The target was coenzyme PQQ synthesis protein D from Eubacteriales, and the binder was a 124-residue nanobody.

Target sequence: MKSVPTKNRDIIWQFLKGEAVLLNPIDGSYFGLNSVGSSFWEKVDGKKTIEEILDLLLQEYMVERDVLVRDIEEFVHSMEDKGLISLK

Starting nanobody: QVKLEESGGGSVQTGGSLRLTCAASGRSFIRYSMGWFRQAPGKEREFVSGIRYNGGIFGYADSVKGRFTISRDNAKNTVDLQMNSLKPEDTAIYYCAAIFKFLYSTQESGYDYWGQGTQVTVSS

Folding the sequences together gives this model.
């Protein structure tokens, strides 16, 4: 939770109808993000920790903190494995 | 981690129907968006259909539109693929795959967990 996520600079992305669509042009992979994932992605700036992003999401969504912590941990792991973000 | 197991494969004649089921263990399906993929002999694995954790269908391959229906039952931890009007070109190993619910994709490289596959053979 103290790690600072950074978007991989190679990832091309845009919002379509409020949801992010991500493309890795190196391997051609393509991802859609749901509303919560898109809001997380928008908040990744290389400065905020995961905990700081989570606190912002808790103001935005009606969800229990423990549930969101588990979801964000799995999401971050998946995104890091796919080369979409890196952690410092 | 989630473990996925496909069932319902077999041999049918052209025009027949089969229903594939993907069952999850280890974690609940509600945490995942799901895809069905297939691989015919000598071909790359291709996307067949996908359904988000909340039931939103995000695609069908053009070759199966109108014939295949994806559905999910989160209480049973299953995703089904109903396959009607089967053709010989539908012959393949069918795989289910899972990705965390905040993501979805029509590409196999996006999926984190895979079943072992079930064979579907459609004869003339």

The site joined a strand region of the target, around G28 to L33, with a helical face carrying D71, E74, F75, S78 and K82. The nanobody's CDR3 loop spanned both, with F100, F102 and L103 against target F75 and with backbone hydrogen bonds to target G32 and N34. In CDR1 and CDR2, arginines formed salt bridges with target acids. Numbering is sequential along each chain rather than by an antibody scheme.

All structures and binding effects here were predicted by computation, and none was measured. Each step changed the parent sequence, meaning the best design so far, and was compared with it.

## Step 1: R31K and F100M

R31K with F100M was evaluated, and the verdict was a large predicted loss. In CDR1, R31 had bridged target D71 and E74, whereas lysine reached only D71 and sat near the like charge of target R70. In CDR3, M100 touched the same target residues as phenylalanine: D71, E74 and F75. Poorer charge pairing or the missing ring could have been responsible.

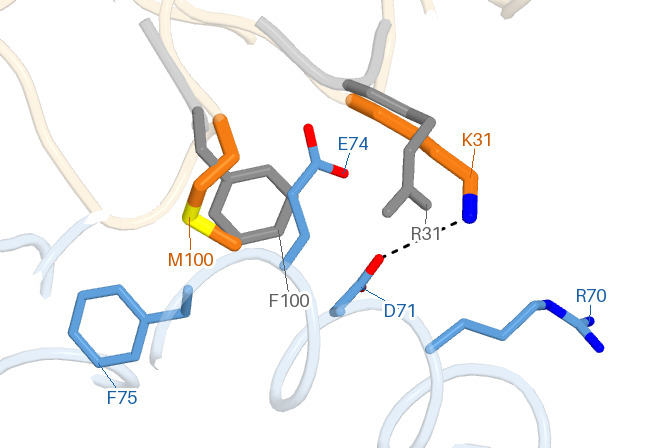
F100M and R31K beside target R70, D71, E74 and F75, with old side chains gray, new ones orange and target residues blue. Here and below, any dashes link polar atoms that lie close in one sampled model; the description keeps to bonds found in a majority of the models.

## Step 2: F100Y and D112N

F100Y with D112N was predicted to destabilize the complex greatly. The variant could not be placed reliably on the target, so its contacts were unknown. Tyrosine added a hydroxyl to the ring lying on the target helix. Asparagine removed the charge with which D112, late in CDR3, had paired with target K82, a plausible cost.

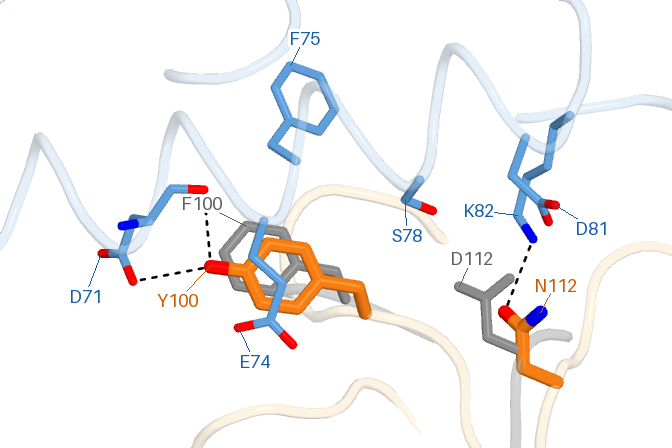
F100Y and D112N with target D71, E74, F75, S78, D81 and K82.

## Step 3: I99R and Y104A

With I99R and Y104A, the binder was expected to bind far worse. Again no dependable binding geometry emerged. I99 had rested against target K82, where arginine might meet repulsion, and alanine removed the side chain that had covered target G32. Their effects could not be separated.

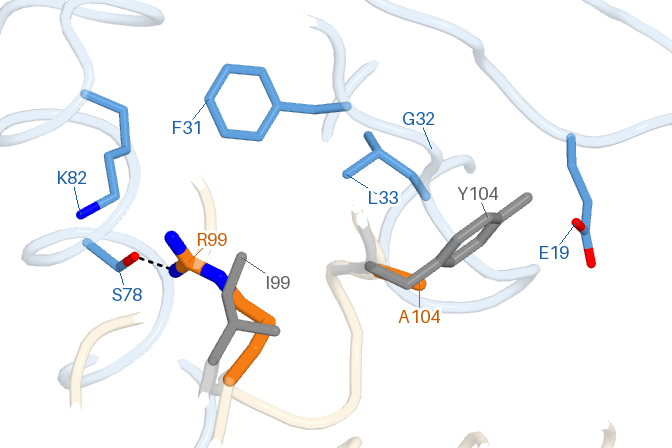
Y104A and I99R with target E19, F31, G32, L33, S78 and K82.

## Step 4: L103F and S105T

The L103F/S105T variant probably bound more strongly, according to the prediction. In mid-CDR3, leucine had touched target L33 and F75, and phenylalanine extended this to F31, S78, M79 and K82. T105 kept serine's hydrogen bond to the target Y30 backbone and added packing on F31. Fuller coverage of this largely nonpolar patch apparently outweighed the hydrogen bonds lost from binder Y32 and D112. The variant became the parent sequence.

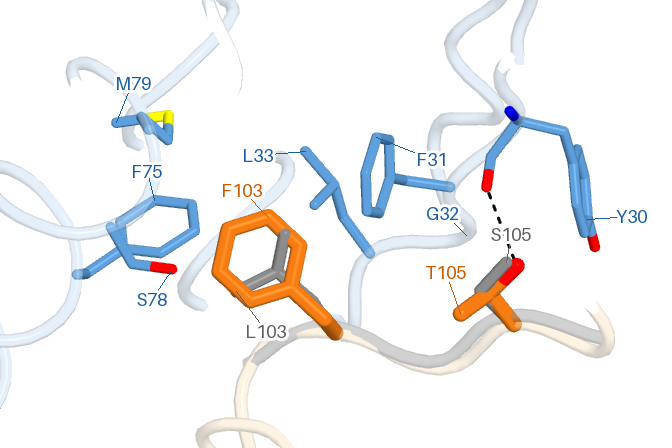
L103F and S105T with target Y30, F31, G32, L33, F75, S78 and M79.

## Step 5: I99M and Y104A

In the I99M/Y104A variant, the modelled interaction was weakened. I99 had packed against target F31 and K82, but the more flexible methionine found no stable contact. A104 retained the backbone hydrogen bond to target G32 while giving up tyrosine's packing on G32 and L33. Lost packing was the likely cause, and the parent sequence stayed.

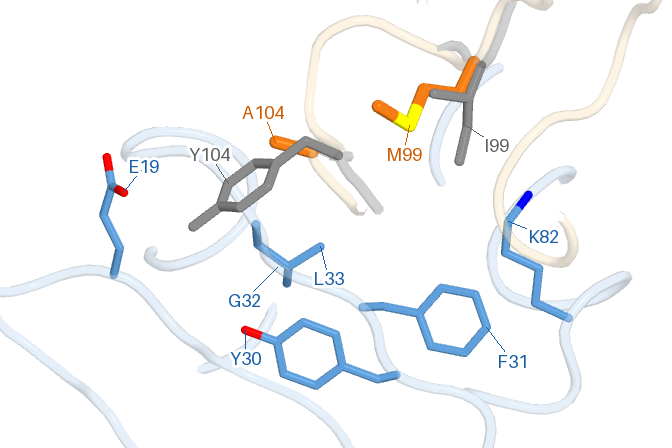
Y104A and I99M with target E19, Y30, F31, G32, L33 and K82.

## Step 6: F103G and Y104W

For F103G with Y104W, the computed verdict was a large loss. Glycine only grazed the target patch that F103 had filled between strand and helix. W104 kept the backbone bond to target G32 and lay against Y30 and G32. Emptying position 103 seemed the likelier cause, and a bigger neighbour did not compensate.

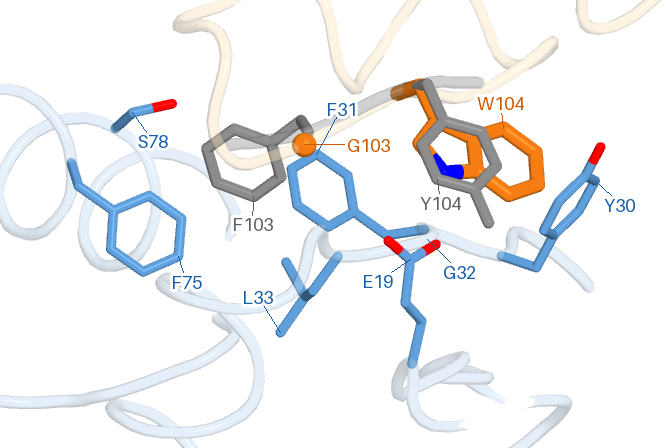
F103G and Y104W with target E19, Y30, F31, G32, L33, F75 and S78.

## Step 7: F100W and T106W

The predicted outcome of F100W with T106W was an essentially unchanged complex. W100 covered target D71, E74 and F75 as phenylalanine had, suggesting room for a larger ring. W106 packed on target Y30, which threonine had only brushed, but binder R31 lost its salt bridge to target D71. Neither change was carried forward.

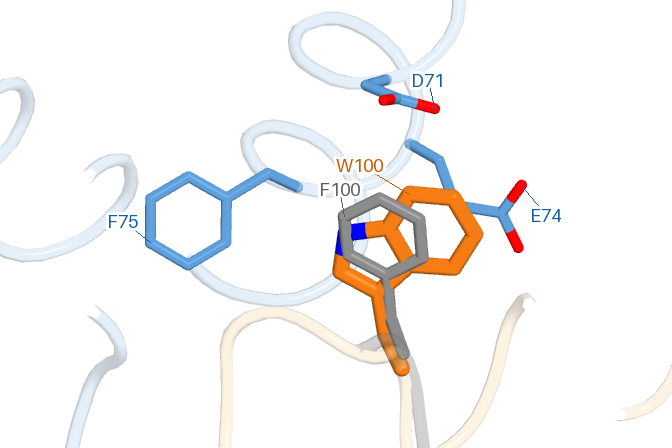
F100W with target D71, E74 and F75.

## Step 8: R27S and F100W

With R27S and F100W, the binder was expected to bind about equally well. Serine gave up the CDR1 salt bridge from R27 to target E74, and W100 again matched the old ring's contacts. That bridge therefore looked dispensable, perhaps because exposed ion pairs compete with water. The parent sequence was kept.

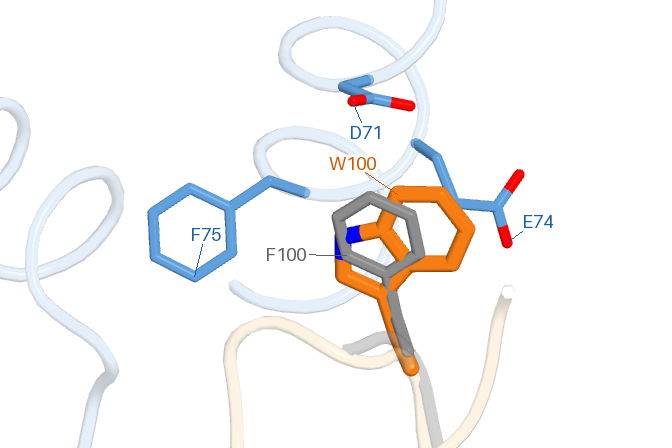
F100W against target D71, E74 and F75.

## Step 9: F100Y and Q107D

The F100Y/Q107D variant was predicted to bind about as strongly as the parent sequence, and was not adopted. Y100 kept the helix packing and added hydrogen bonds to target D71. Further along CDR3, the shorter D107 still bonded to the target Y30 backbone but lost glutamine's bond to G28 and its packing on S29 and Y30. Tyrosine's acceptability here pointed toward D112N in step 2, although the parent sequences differed.

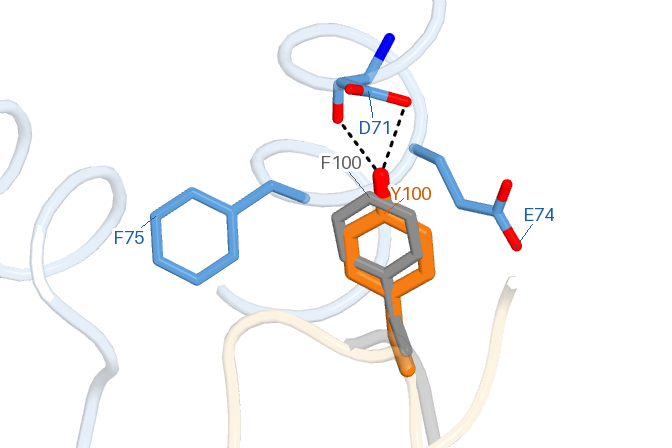
F100Y with target D71, E74 and F75.

## Step 10: Y53H and I99S

In the Y53H/I99S variant, the computed interaction was weakened. In CDR2, histidine only skimmed target N34, as tyrosine had. The small, polar S99 lost isoleucine's contacts with target F31 and K82, and binder T105 and G110 also let go of those residues, respectively. This suggested that isoleucine helped seat CDR3.

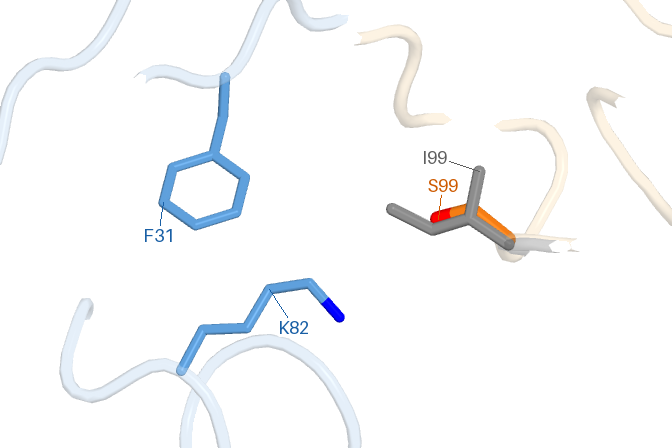
I99S with target F31 and K82.

## Step 11: I99A and F102Y

I99A with F102Y received a predicted verdict of loss. Alanine no longer reached target F31 or K82, and binder Q107 and G110 lost hydrogen bonds to the target. Y102 preserved the backbone bond to target N34 and most of phenylalanine's packing, except on D71. The losses resembled step 10, implicating position 99 without clearing the tyrosine.

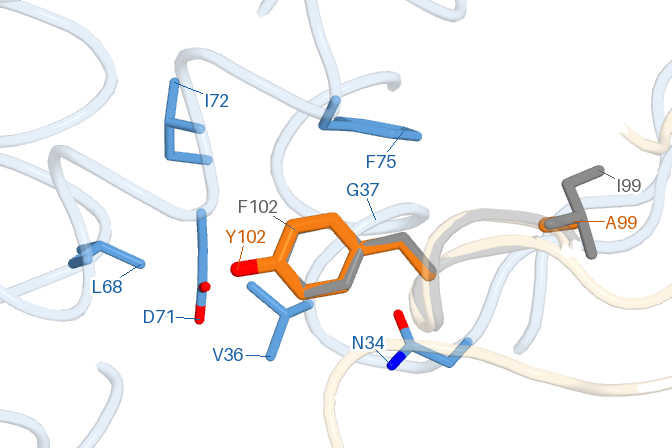
F102Y and I99A with target N34, V36, G37, L68, D71, I72 and F75.

## Step 12: F102S and T106S

F102S with T106S was computed to destabilize the complex severely. F102 had nestled among target N34, V36, G37, D71 and F75, whereas serine kept only the N34 backbone bond and contact with F75. Position 106 remained marginal to target Y30. The vacated space between the target helices was the probable cause.

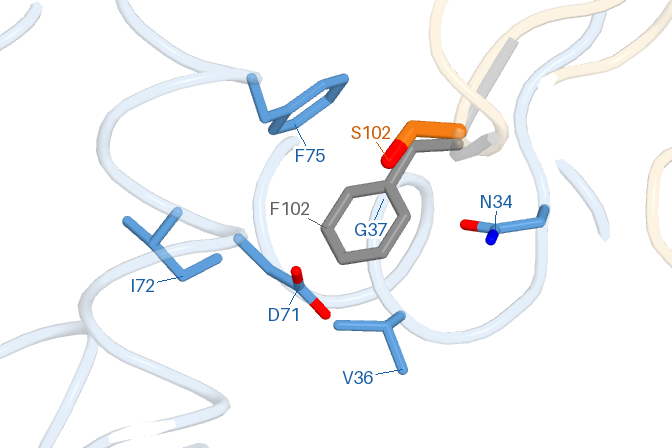
F102S with target N34, V36, G37, D71, I72 and F75.

## Step 13: R52K and Y104I

With R52K and Y104I, binding was expected to stay about the same. Lysine dropped the CDR2 salt bridge to target E19, while I104 kept the backbone bond and packing at target G32 but left L33. Binder I99 also lost its packing, and new contacts from binder R31 and Y32 to the target helix may have compensated. The parent sequence remained.

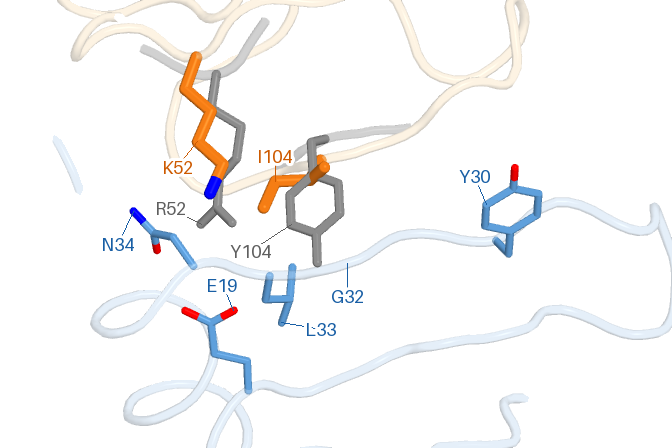
Y104I and R52K with target E19, Y30, G32, L33 and N34.

## Step 14: F102Q and D112E

The F102Q/D112E variant probably bound less strongly, by the prediction. Q102 held the backbone bond to target N34 but left V36, G37 and D71, and neighbouring F100 slipped off target D71 and F75. E112 kept the salt bridge to target K82 and added a hydrogen bond to S78. A polar replacement for the ring at 102 again seemed the likelier problem.

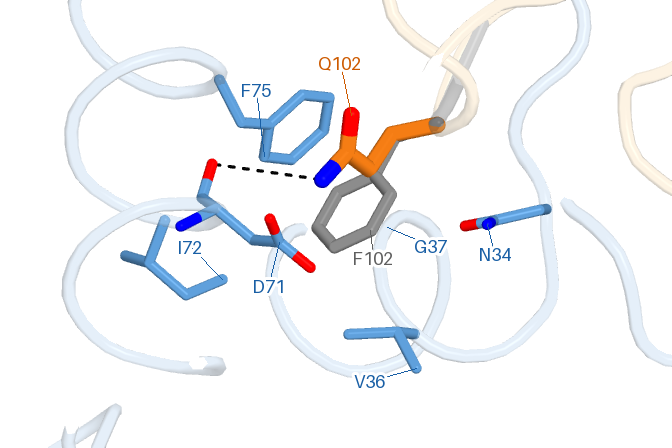
F102Q with target N34, V36, G37, D71, I72 and F75.

## Step 15: F100K and T105F

In the F100K/T105F variant, the predicted interaction was greatly weakened. No trustworthy placement was obtained. Lysine put a charge where a ring had met target F75, and phenylalanine replaced a small side chain that had hydrogen-bonded to the target Y30 backbone. Either might have disrupted the fit.

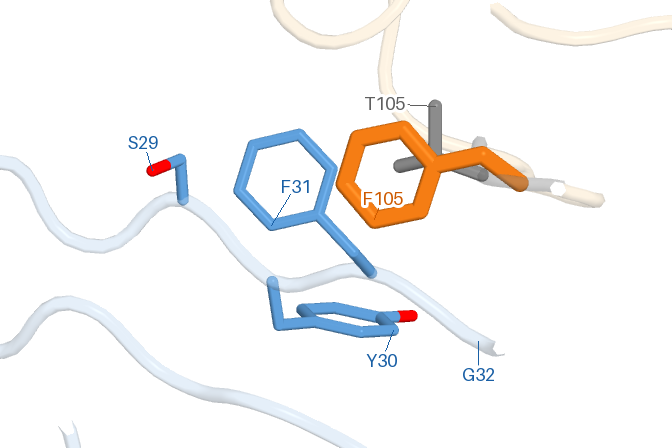
T105F with target S29, Y30, F31 and G32.

## Step 16: I99M and F103Q

The computed verdict on I99M with F103Q was a large loss. M99 again made no lasting contact, and Q103 exchanged phenylalanine's broad packing for a hydrogen bond to target S78. The drop exceeded that of step 5, which shared I99M, suggesting that a polar side chain poorly suited the patch around target F31, L33 and M79.

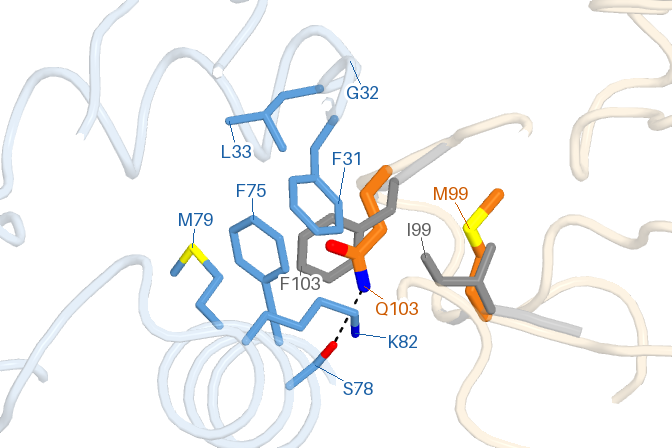
F103Q and I99M with target F31, G32, L33, F75, S78, M79 and K82.

## Step 17: Y53S and N54D

Y53S with N54D was predicted to stabilize the complex. Neither new CDR2 residue touched the target steadily, and before the change only Y53 had grazed target N34. Binder K101 gained a backbone hydrogen bond to N34, but that bond had also appeared in step 10, so the contacts did not explain the gain. Both changes were kept.

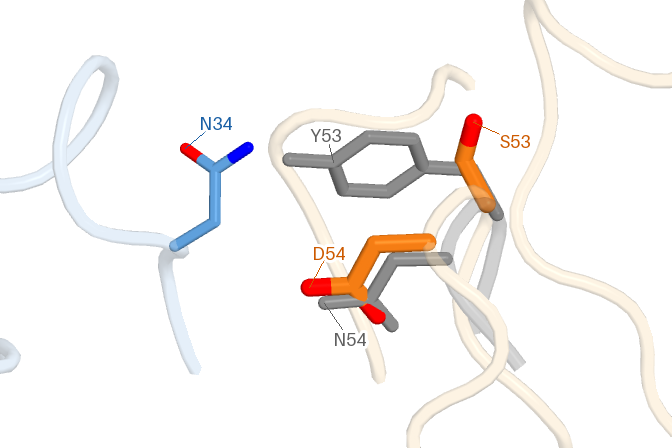
Y53S and N54D with target N34.

## The final design and the target's preferences

The best design carried Y53S, N54D, L103F and S105T. It was predicted to bind far better than the start, with a confidently modelled interface.

Final nanobody: QVKLEESGGGSVQTGGSLRLTCAASGRSFIRYSMGWFRQAPGKEREFVSGIRSDGGIFGYADSVKGRFTISRDNAKNTVDLQMNSLKPEDTAIYYCAAIFKFFYTTQESGYDYWGQGTQVTVSS

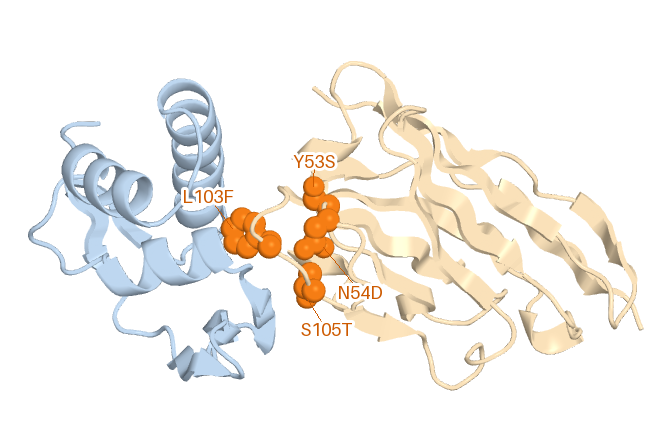
The final complex, with the target pale blue, the binder pale orange and side chains that differ from the start as orange spheres.

The predictions favored a CDR3 anchored by phenylalanines, with F102 beside target V36, G37 and F75, and F103 across target F31, L33, F75 and M79. Small or polar residues at either position always accompanied losses, even when backbone bonds survived. They also favored isoleucine at 99, an aromatic ring at 100, a substantial side chain at 104 and a small hydroxyl-bearing one at 105, preserving the hydrogen bonds to target Y30, G32 and N34.

Among the binder's charges, R31 facing target D71 and E74 and an acid at 112 facing target K82 looked worth keeping, while the bridges from R27 and R52 seemed expendable. S53 with D54 was favored for unclear reasons. Because changes came in pairs, these assignments remained inferences, but the predictions consistently disfavored giving up CDR3's central nonpolar packing for smaller or polar side chains.